Nanobody edits at the helical surface of a PadR domain

A tryptophan set among helices, with small and nonpolar side chains around it, marks the site studied here. The target is a transcription regulator PadR N-terminal domain-containing protein from Gammaproteobacteria, and the binder is a 118-residue nanobody. All structures and binding effects described here are computed, and none is measured.

Target sequence: MSDTEPHLKKFQKELSTGTVSLVLLAVLAQSGEPLYGYQIAKRLEQTGDPLLGGKQSALYPVLRNLSAAGLADSHVEPSVSGPPRRYYRITPLGRRVLAEWRTSWDTTRQSVDAVLEGQLR

Starting nanobody: EVQLVESGGGLVQPGGSLTLSCAASGFSFGGFMMAWYRQAPGKKRELVAGVFPGGSTIYMDSVKGRFTISRDNAKNSVYLQMNSLRAEDTAVYYCAALNPFASHLFYWGQGTLVTVSS

Computed backbone of the complex, before any changes:
């Protein structure tokens, strides 16, 4: 068990890196309202996904890239009790891109599952 | 090394046409959404057109019917045919490649200037 832990952590890190943009965009799409970093992190924890647990600061570079591509918009609101908060919302472009990315994910998932179950076609 | 190299920009009169090209290298082209963005002076960069790996397309409203995006996966290239050009189409046009499963979400070209003026 301890001999496998470094390999599992590396696998999980690589999987997280390859899926985080998809997951963040999906979290924004599922929300009926704009979200700021803490709320996004809480949504990720509630799904039981360890993808970005405990690393709220790792989300901001990904959110910035989504915004730069026009897949998300953001705005800043003042906060009475702390620093201003940046809220993120998915754009219409982001919703279209998410649908295409989900299809690509479904295909990948089915292919991987087929190999893992010994069902090569 | 990833490269996106745009060409075809220039000066054109209103009502004229241009074709922009983008040659891509250094990544698995067929798995990426390819897109053209533009940025006019003093304005934020905006999506103009995109084409997904499966061939479906999207366009901003102001260019629908005037611009056509296409891709050639055999040549690792994407094109933007721009017809009925207007002064408000003046901008630097950027080729972009997007894939959520890549080590980098976005790759950007250096841009090519399109000026629509008489």
């Amino acid at each position: 068990m301890s001999d496998t832990e470094p390999h599992l952590k590396k696998f999980q890190k690589e999987l997280s890196t390859g899926t985080v943009s998809l997951v963040l965009l999906a979290v924004l799409a599922q929300s009926g309202e704009p979200l700021y970093g803490y709320q996004i992190a809480k949504r990720l924890e509630q799904t039981g996904d360890p993808l970005l647990g405990g690393k709220q600061s790792a989300l901001y570079p990904v959110l910035r890239n989504l915004s730069a591509a026009g897949l998300a918009d953001s705005h800043v609101e003042p906060s009475v009790s702390g620093p201003p908060r940046r809220y993120y919302r998915i754009t219409p472009l982001g919703r279209r891109v998410l649908a295409e990315w989900r299809t690509s994910w479904d295909t990948t998932r089915q292919s991987v599952d087929a190999v893992l179950e010994g069902q090569l076609r | 090394e990833v490269q996106l190299v745009e060409s075809g920009g220039g000066l054109v009169q209103p009502g004229g046409s241009l074709t922009l090209s983008c040659a891509a290298s250094g990544f698995s082209f067929g798995g990426f959404m390819m897109a053209w963005y533009r940025q006019a002076p003093g304005k934020k960069r905006e999506l103009v057109a995109g084409v997904f790996p499966g061939g479906s397309t999207i366009y901003m409203d102001s260019v629908k019917g005037r611009f056509t995006i296409s891709r050639d996966n055999a040549k690792n290239s994407v094109y933007l045919q721009m017809n009925s050009l207007r002064a408000e189409d003046t901008a630097v046009y950027y080729c972009a490649a997007l894939n959520p499963f890549a080590s980098h979400l976005f790759y950007w070209g250096q841009g090519t200037l399109v000026t629509v003026s008489s």

Numbering runs sequentially along each chain, without an antibody scheme. In the starting nanobody's CDR3, P100 and L105 rest against the tryptophan, target W101. Binder F101 meets target L22, S104 and W105, while binder F106 covers target N65, L66 and A69. In CDR2, F52, S56 and I58 together engage target L93, R96, V97 and E100. Each design is compared with the best so far, called the reference, which is initially the starting nanobody.

The design combining T57Y and F101N is predicted to bind more weakly. Binder T57 only grazes target R96, and Y57 finds no stable partner. Binder N101 trades the phenylalanine's packing against target L22, S104 and W105 for faint contacts, although binder W108 gains contact with target A69. Losing an aromatic ring from a largely nonpolar patch is a plausible cause, but the two edits are not separated.

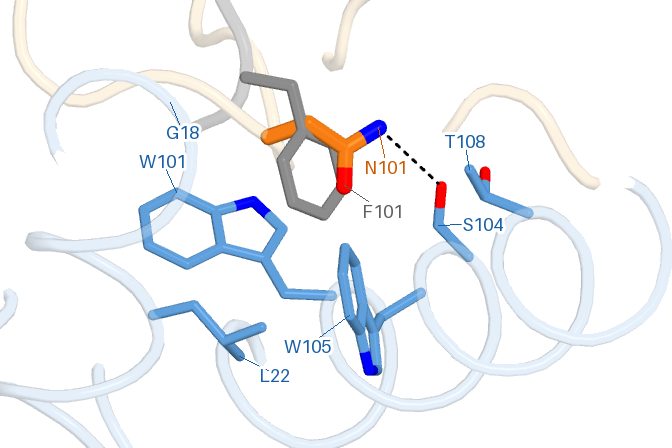
F101N near target L22, S104 and W105, with the old side chain gray, the new one orange and target residues blue. Each close-up shows one of several predicted models, with close polar atoms joined by dashes; only those that persist from model to model count as bonds in the text.

F106L, in CDR3, is favored by the calculation. The phenylalanine lies against target N65, L66 and A69, whereas the leucine settles on target A68 and A69. A smaller nonpolar side chain may fit more comfortably over the methyl groups of these alanines. The edit is carried into the reference.

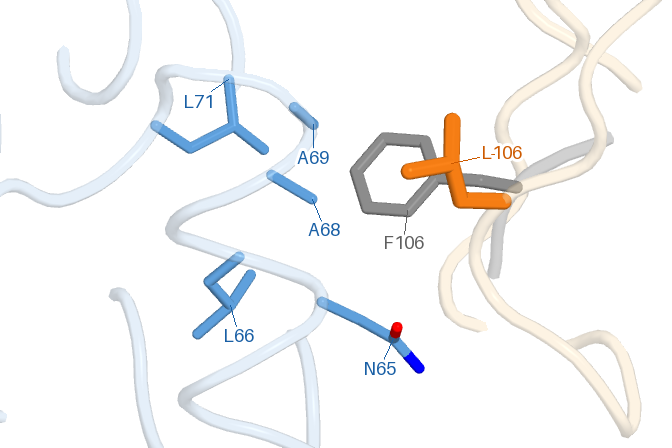
F106L beside target N65, L66, A68 and A69.

At the neighboring position, L105R is predicted to be strongly damaging. The leucine sits against target N65, L66 and W101, but the arginine merely brushes N65. Binder F101 also loses target L22 while gaining target S104. This mostly nonpolar patch probably offers little compensation for stripping water from a charged group.

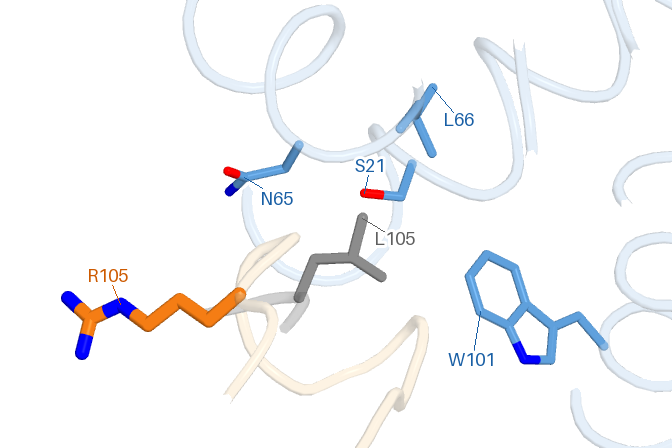
L105R with target S21, N65, L66 and W101.

The calculation strongly disfavors F101L together with L105P. In the reference, binder F101 contacts target L22 and W105, and binder L105 contacts target N65, L66 and W101. The edited nanobody cannot be placed reliably, so its contacts are unknown. Shrinking both side chains may remove too much packing, and proline may also distort the loop.

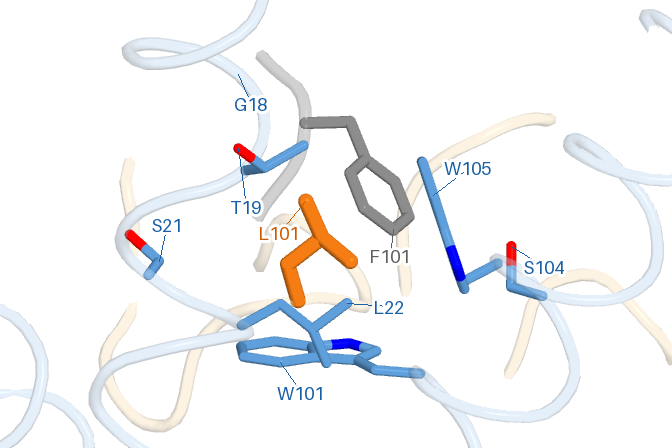
F101L, laid onto the earlier design's pose, near target L22, W101 and W105.

Pairing T57L with L105F is predicted to be advantageous. Binder F105 keeps the leucine's contacts with target N65, L66 and W101 and adds target S21, suggesting that the ring fills this patch more fully. In CDR2, a marginal contact between position 57 and target R96 becomes a hydrogen bond from the binder backbone. Elsewhere, the backbone of binder P100 bonds to target S21, binder F101 gains target S104, and binder L106 exchanges target A68 for N65. Neither edit can be credited alone, and both enter the reference.

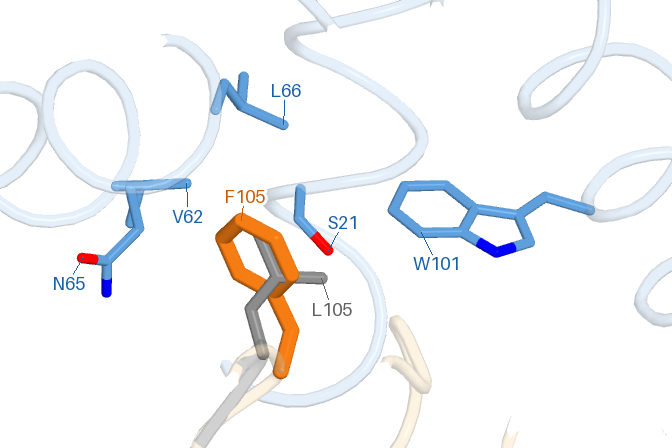
L105F among target S21, V62, N65, L66 and W101.

With F52V and S103N, the nanobody is predicted to bind much more weakly. Binder F52 spans target V97 and E100, while the shorter valine reaches only E100. Binder position 103 skims target T17 before and after the edit, but the nearby bond from binder P100 to target S21 disappears. Reduced cover of the helix by CDR2 and a disturbed CDR3 could both contribute.

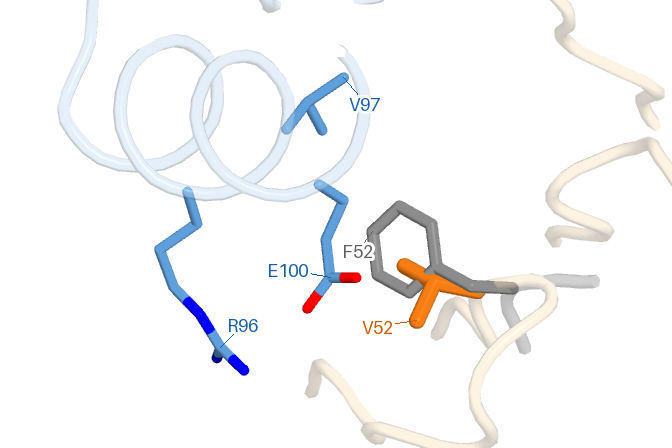
F52V facing target R96, V97 and E100.

I58L, in CDR2, is predicted to be tolerated, with essentially no change in binding. The isoleucine leans on target R96, and the leucine on target L93 instead. One packing contact appears to replace another of similar value, and the reference keeps I58.

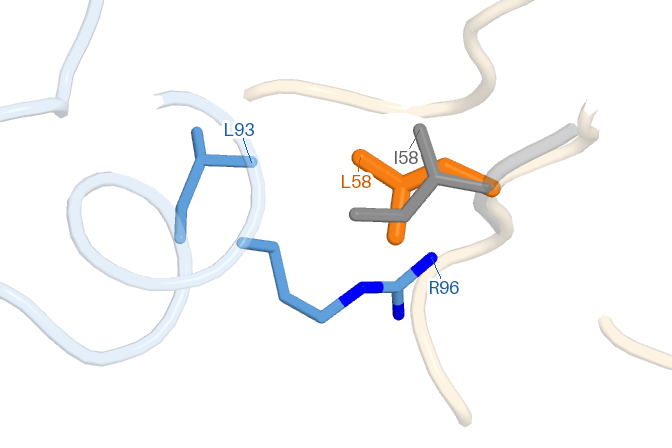
I58L alongside target L93 and R96.

The design carrying F52R and P100I is strongly disfavored by the calculation. No dependable binding arrangement emerges. In the reference, binder F52 covers target V97 and E100, while binder P100 rests on target W101 and bonds through its backbone to target S21. Arginine might be expected to pair with target E100, but it sacrifices an aromatic face, and replacing proline may loosen CDR3. Either edit could be responsible.

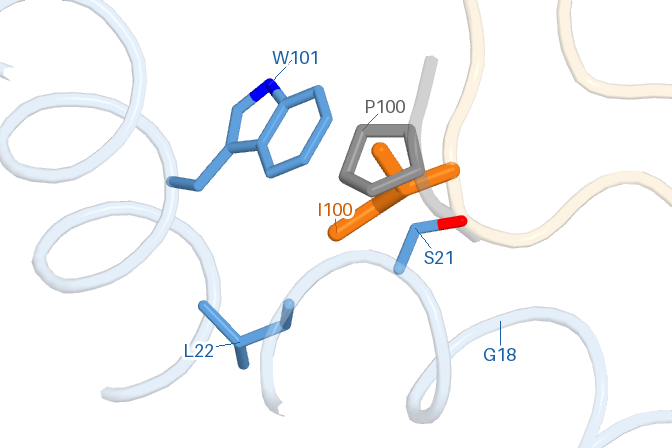
P100I near target G18, S21, L22 and W101.

L106H is predicted to be damaging. The leucine contacts target N65 and A69, of which the histidine retains only N65. Binder P100 also loses its bond to target S21, and binder F101 its packing on target S104. The polar ring seems a poorer match for the alanine surface, with effects that spread along the loop.

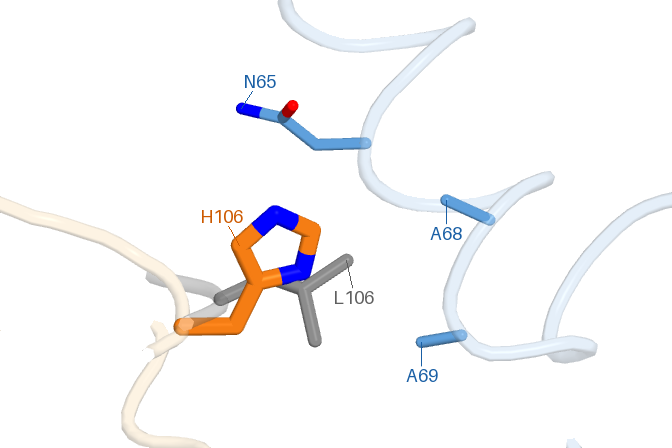
L106H beside target N65, A68 and A69.

Combining the reversion L57T with L106I gives a design predicted to bind more weakly. Binder position 57 falls back from a backbone hydrogen bond to a glancing contact with target R96. Binder I106 keeps target A69 but loses N65, and the bond from binder P100 to target S21 goes, although binder F105 gains target A69. Branching close to the backbone may fit position 106 less well, but the reversion could equally explain the result.

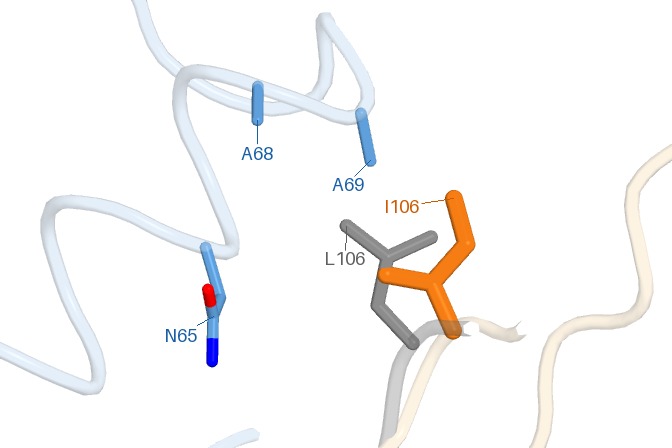
L106I with target N65, A68 and A69.

The calculation favors N99Y, in CDR3. Neither the asparagine nor the tyrosine makes a lasting contact with the target, so direct packing does not explain the gain. Further along the loop, the backbone of binder A102 now bonds to target S21, binder S103 forms a backbone-to-backbone hydrogen bond with target T17, and binder F105 reaches target L71. Binder P100 gives up its bond to target S21, and binder F101 leaves target L22. The tyrosine may act by reshaping or steadying the loop, and it joins the reference.

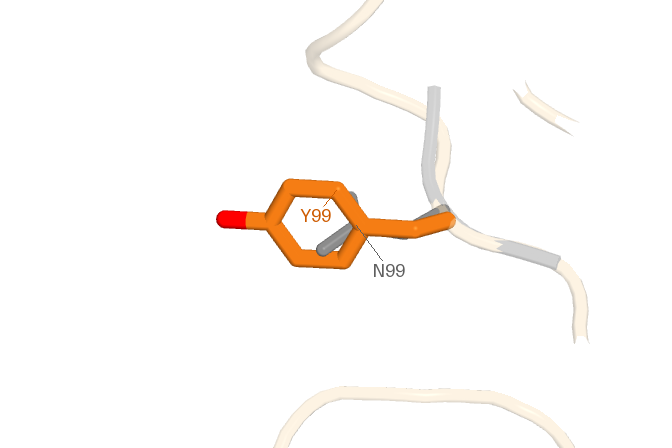
N99Y, with no target residue close enough to be drawn.

L57D together with F105E is predicted to be severely damaging. Binder position 57 loses its backbone bond to target R96, and position 105 loses its packing against target S21, N65, L66, L71 and W101. Neither acidic residue finds a steady partner, and a new backbone bond between binder A102 and target G18 does not compensate. The result agrees with L105R in suggesting that charge is unwelcome at position 105, though L57D may share the cost.

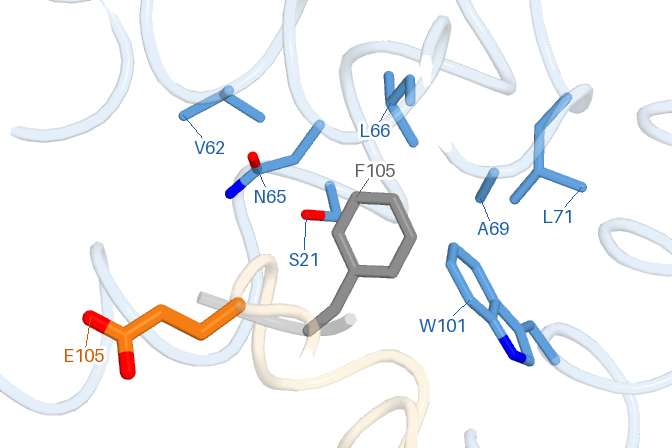
F105E amid target S21, N65, L66, L71 and W101.

The CDR3 pair L98T and S103M is heavily disfavored by the calculation. In the reference, binder L98 makes only light contact with target A69 and L71, and binder S103 bonds backbone to backbone with target T17. The edited complex is too uncertain to supply new contacts. Threonine may weaken support for the loop, or methionine may crowd it, and this design cannot distinguish the two.

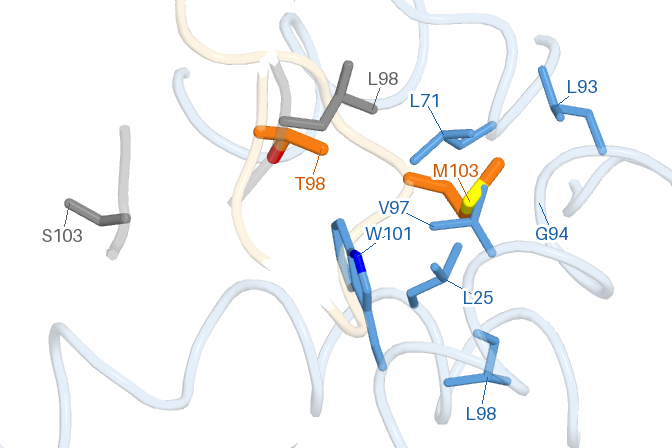
S103M and L98T, laid onto the earlier design's pose, with target L25, L71, V97 and W101.

S56R, in CDR2, is predicted to be tolerated, leaving binding about the same. The serine lies at the fringe of target R96 and E100, while the arginine packs against E100 and forms a salt bridge with it. Binder L57, however, loses its backbone bond to target R96. The gain and loss may cancel, and exposed salt bridges often contribute little. The reference keeps S56.

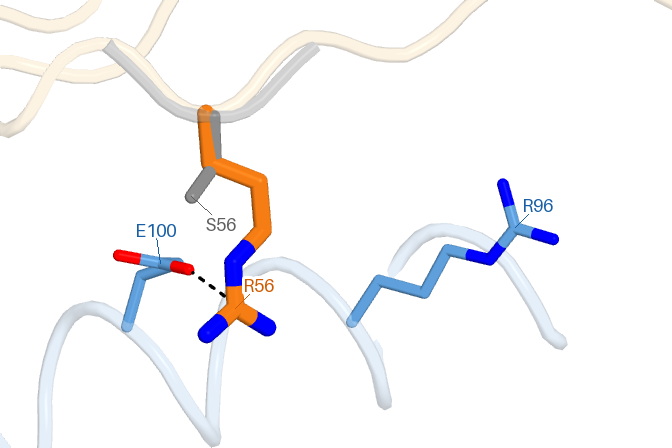
S56R next to target R96 and E100.

A nanobody with L106T is predicted to bind more weakly. In the current reference the leucine spans target N65, A68 and A69, whereas the threonine scarcely reaches A69. The shorter, more polar side chain probably leaves this surface poorly covered.

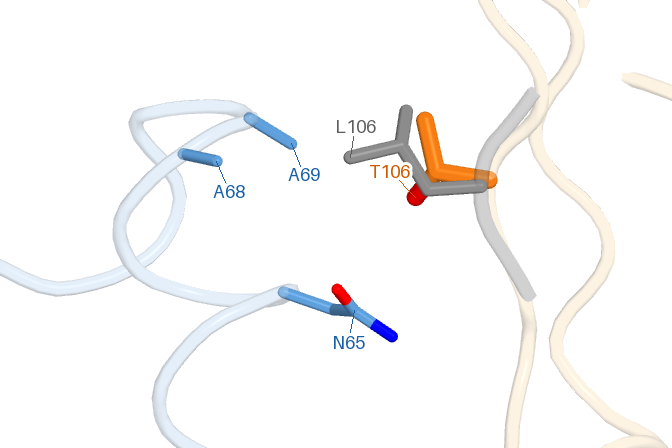
L106T opposite target N65, A68 and A69.

L98D is predicted to be highly damaging. The leucine only brushes target A69 and L71, yet with aspartate the nanobody has no reliable placement. Such slight contacts do not account for so large an effect. A charge at the base of CDR3 may be costly beside nonpolar target residues, or may unsettle the loop itself.

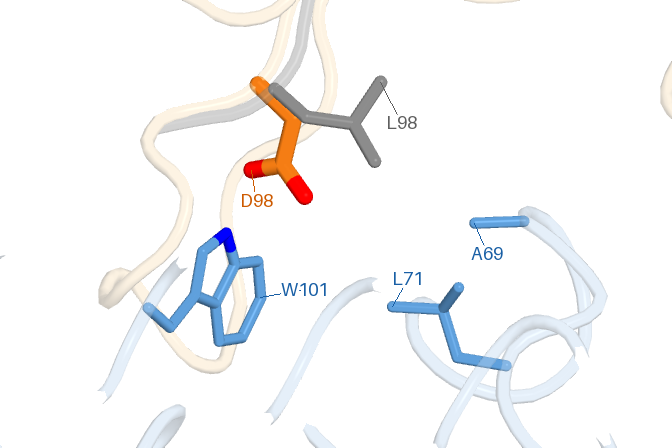
L98D, laid onto the earlier design's pose, near target A69, L71 and W101.

The calculation strongly disfavors L106E. The leucine covers target N65, A68 and A69, while the glutamate design yields no trustworthy complex to inspect. Alanine side chains offer a carboxylate no partner, which may explain why this edit fares worse than the histidine and threonine edits do against their references.

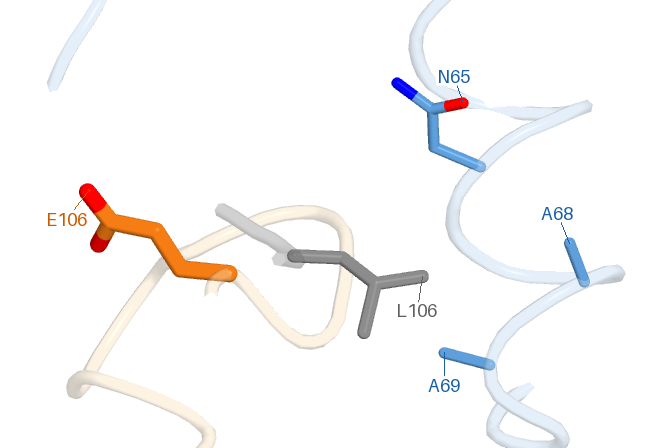
L106E near target N65, A68 and A69.

The best design overall carries T57L, N99Y, L105F and F106L. It is predicted to bind much more tightly than the starting nanobody, and its interface is modelled with confidence.

Final nanobody: EVQLVESGGGLVQPGGSLTLSCAASGFSFGGFMMAWYRQAPGKKRELVAGVFPGGSLIYMDSVKGRFTISRDNAKNSVYLQMNSLRAEDTAVYYCAALYPFASHFLYWGQGTLVTVSS

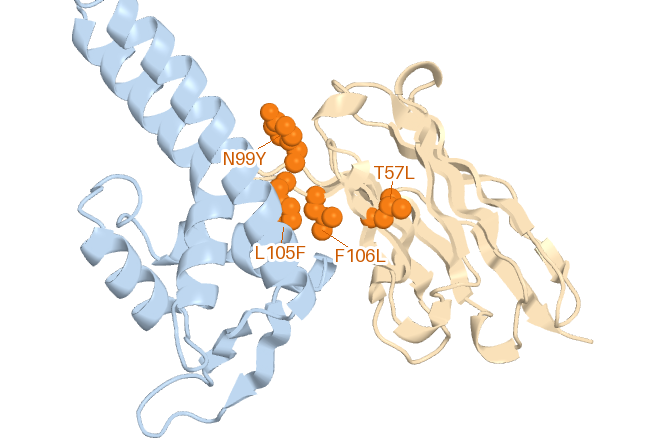
The whole final complex, with the target pale blue, the binder pale orange and side chains that differ from the start as orange spheres.

For this target, the predictions favor a largely nonpolar CDR3 laid around target W101. Binder position 105 suits a large hydrophobic residue, with phenylalanine reaching target S21, N65, L66, L71 and W101, although its advantage is seen only alongside T57L. Position 106 favors leucine over target N65, A68 and A69, ahead of the bulkier phenylalanine and the polar or charged alternatives tried. Binder P100 and F101 extend the packing across target W101, S104 and W105, while the backbones of binder A102 and S103 bond to target S21 and T17. Leucine at 98 and tyrosine at 99 are favored in the binder despite little or no direct contact, possibly because they support the loop.

A second patch, target L93, R96, V97 and E100, is held by binder M33, L47, F52 and I58 and the backbone of L57, while framework Y37 bonds to the backbone of target A69. Binder positions 56 and 58 allow some variation, and an added salt bridge from 56 brings no predicted gain. The calculations argue most clearly against charge at binder position 105 and acidic residues at 98 and 106. They also support keeping binder F52, P100 and F101, though that evidence comes only from paired edits.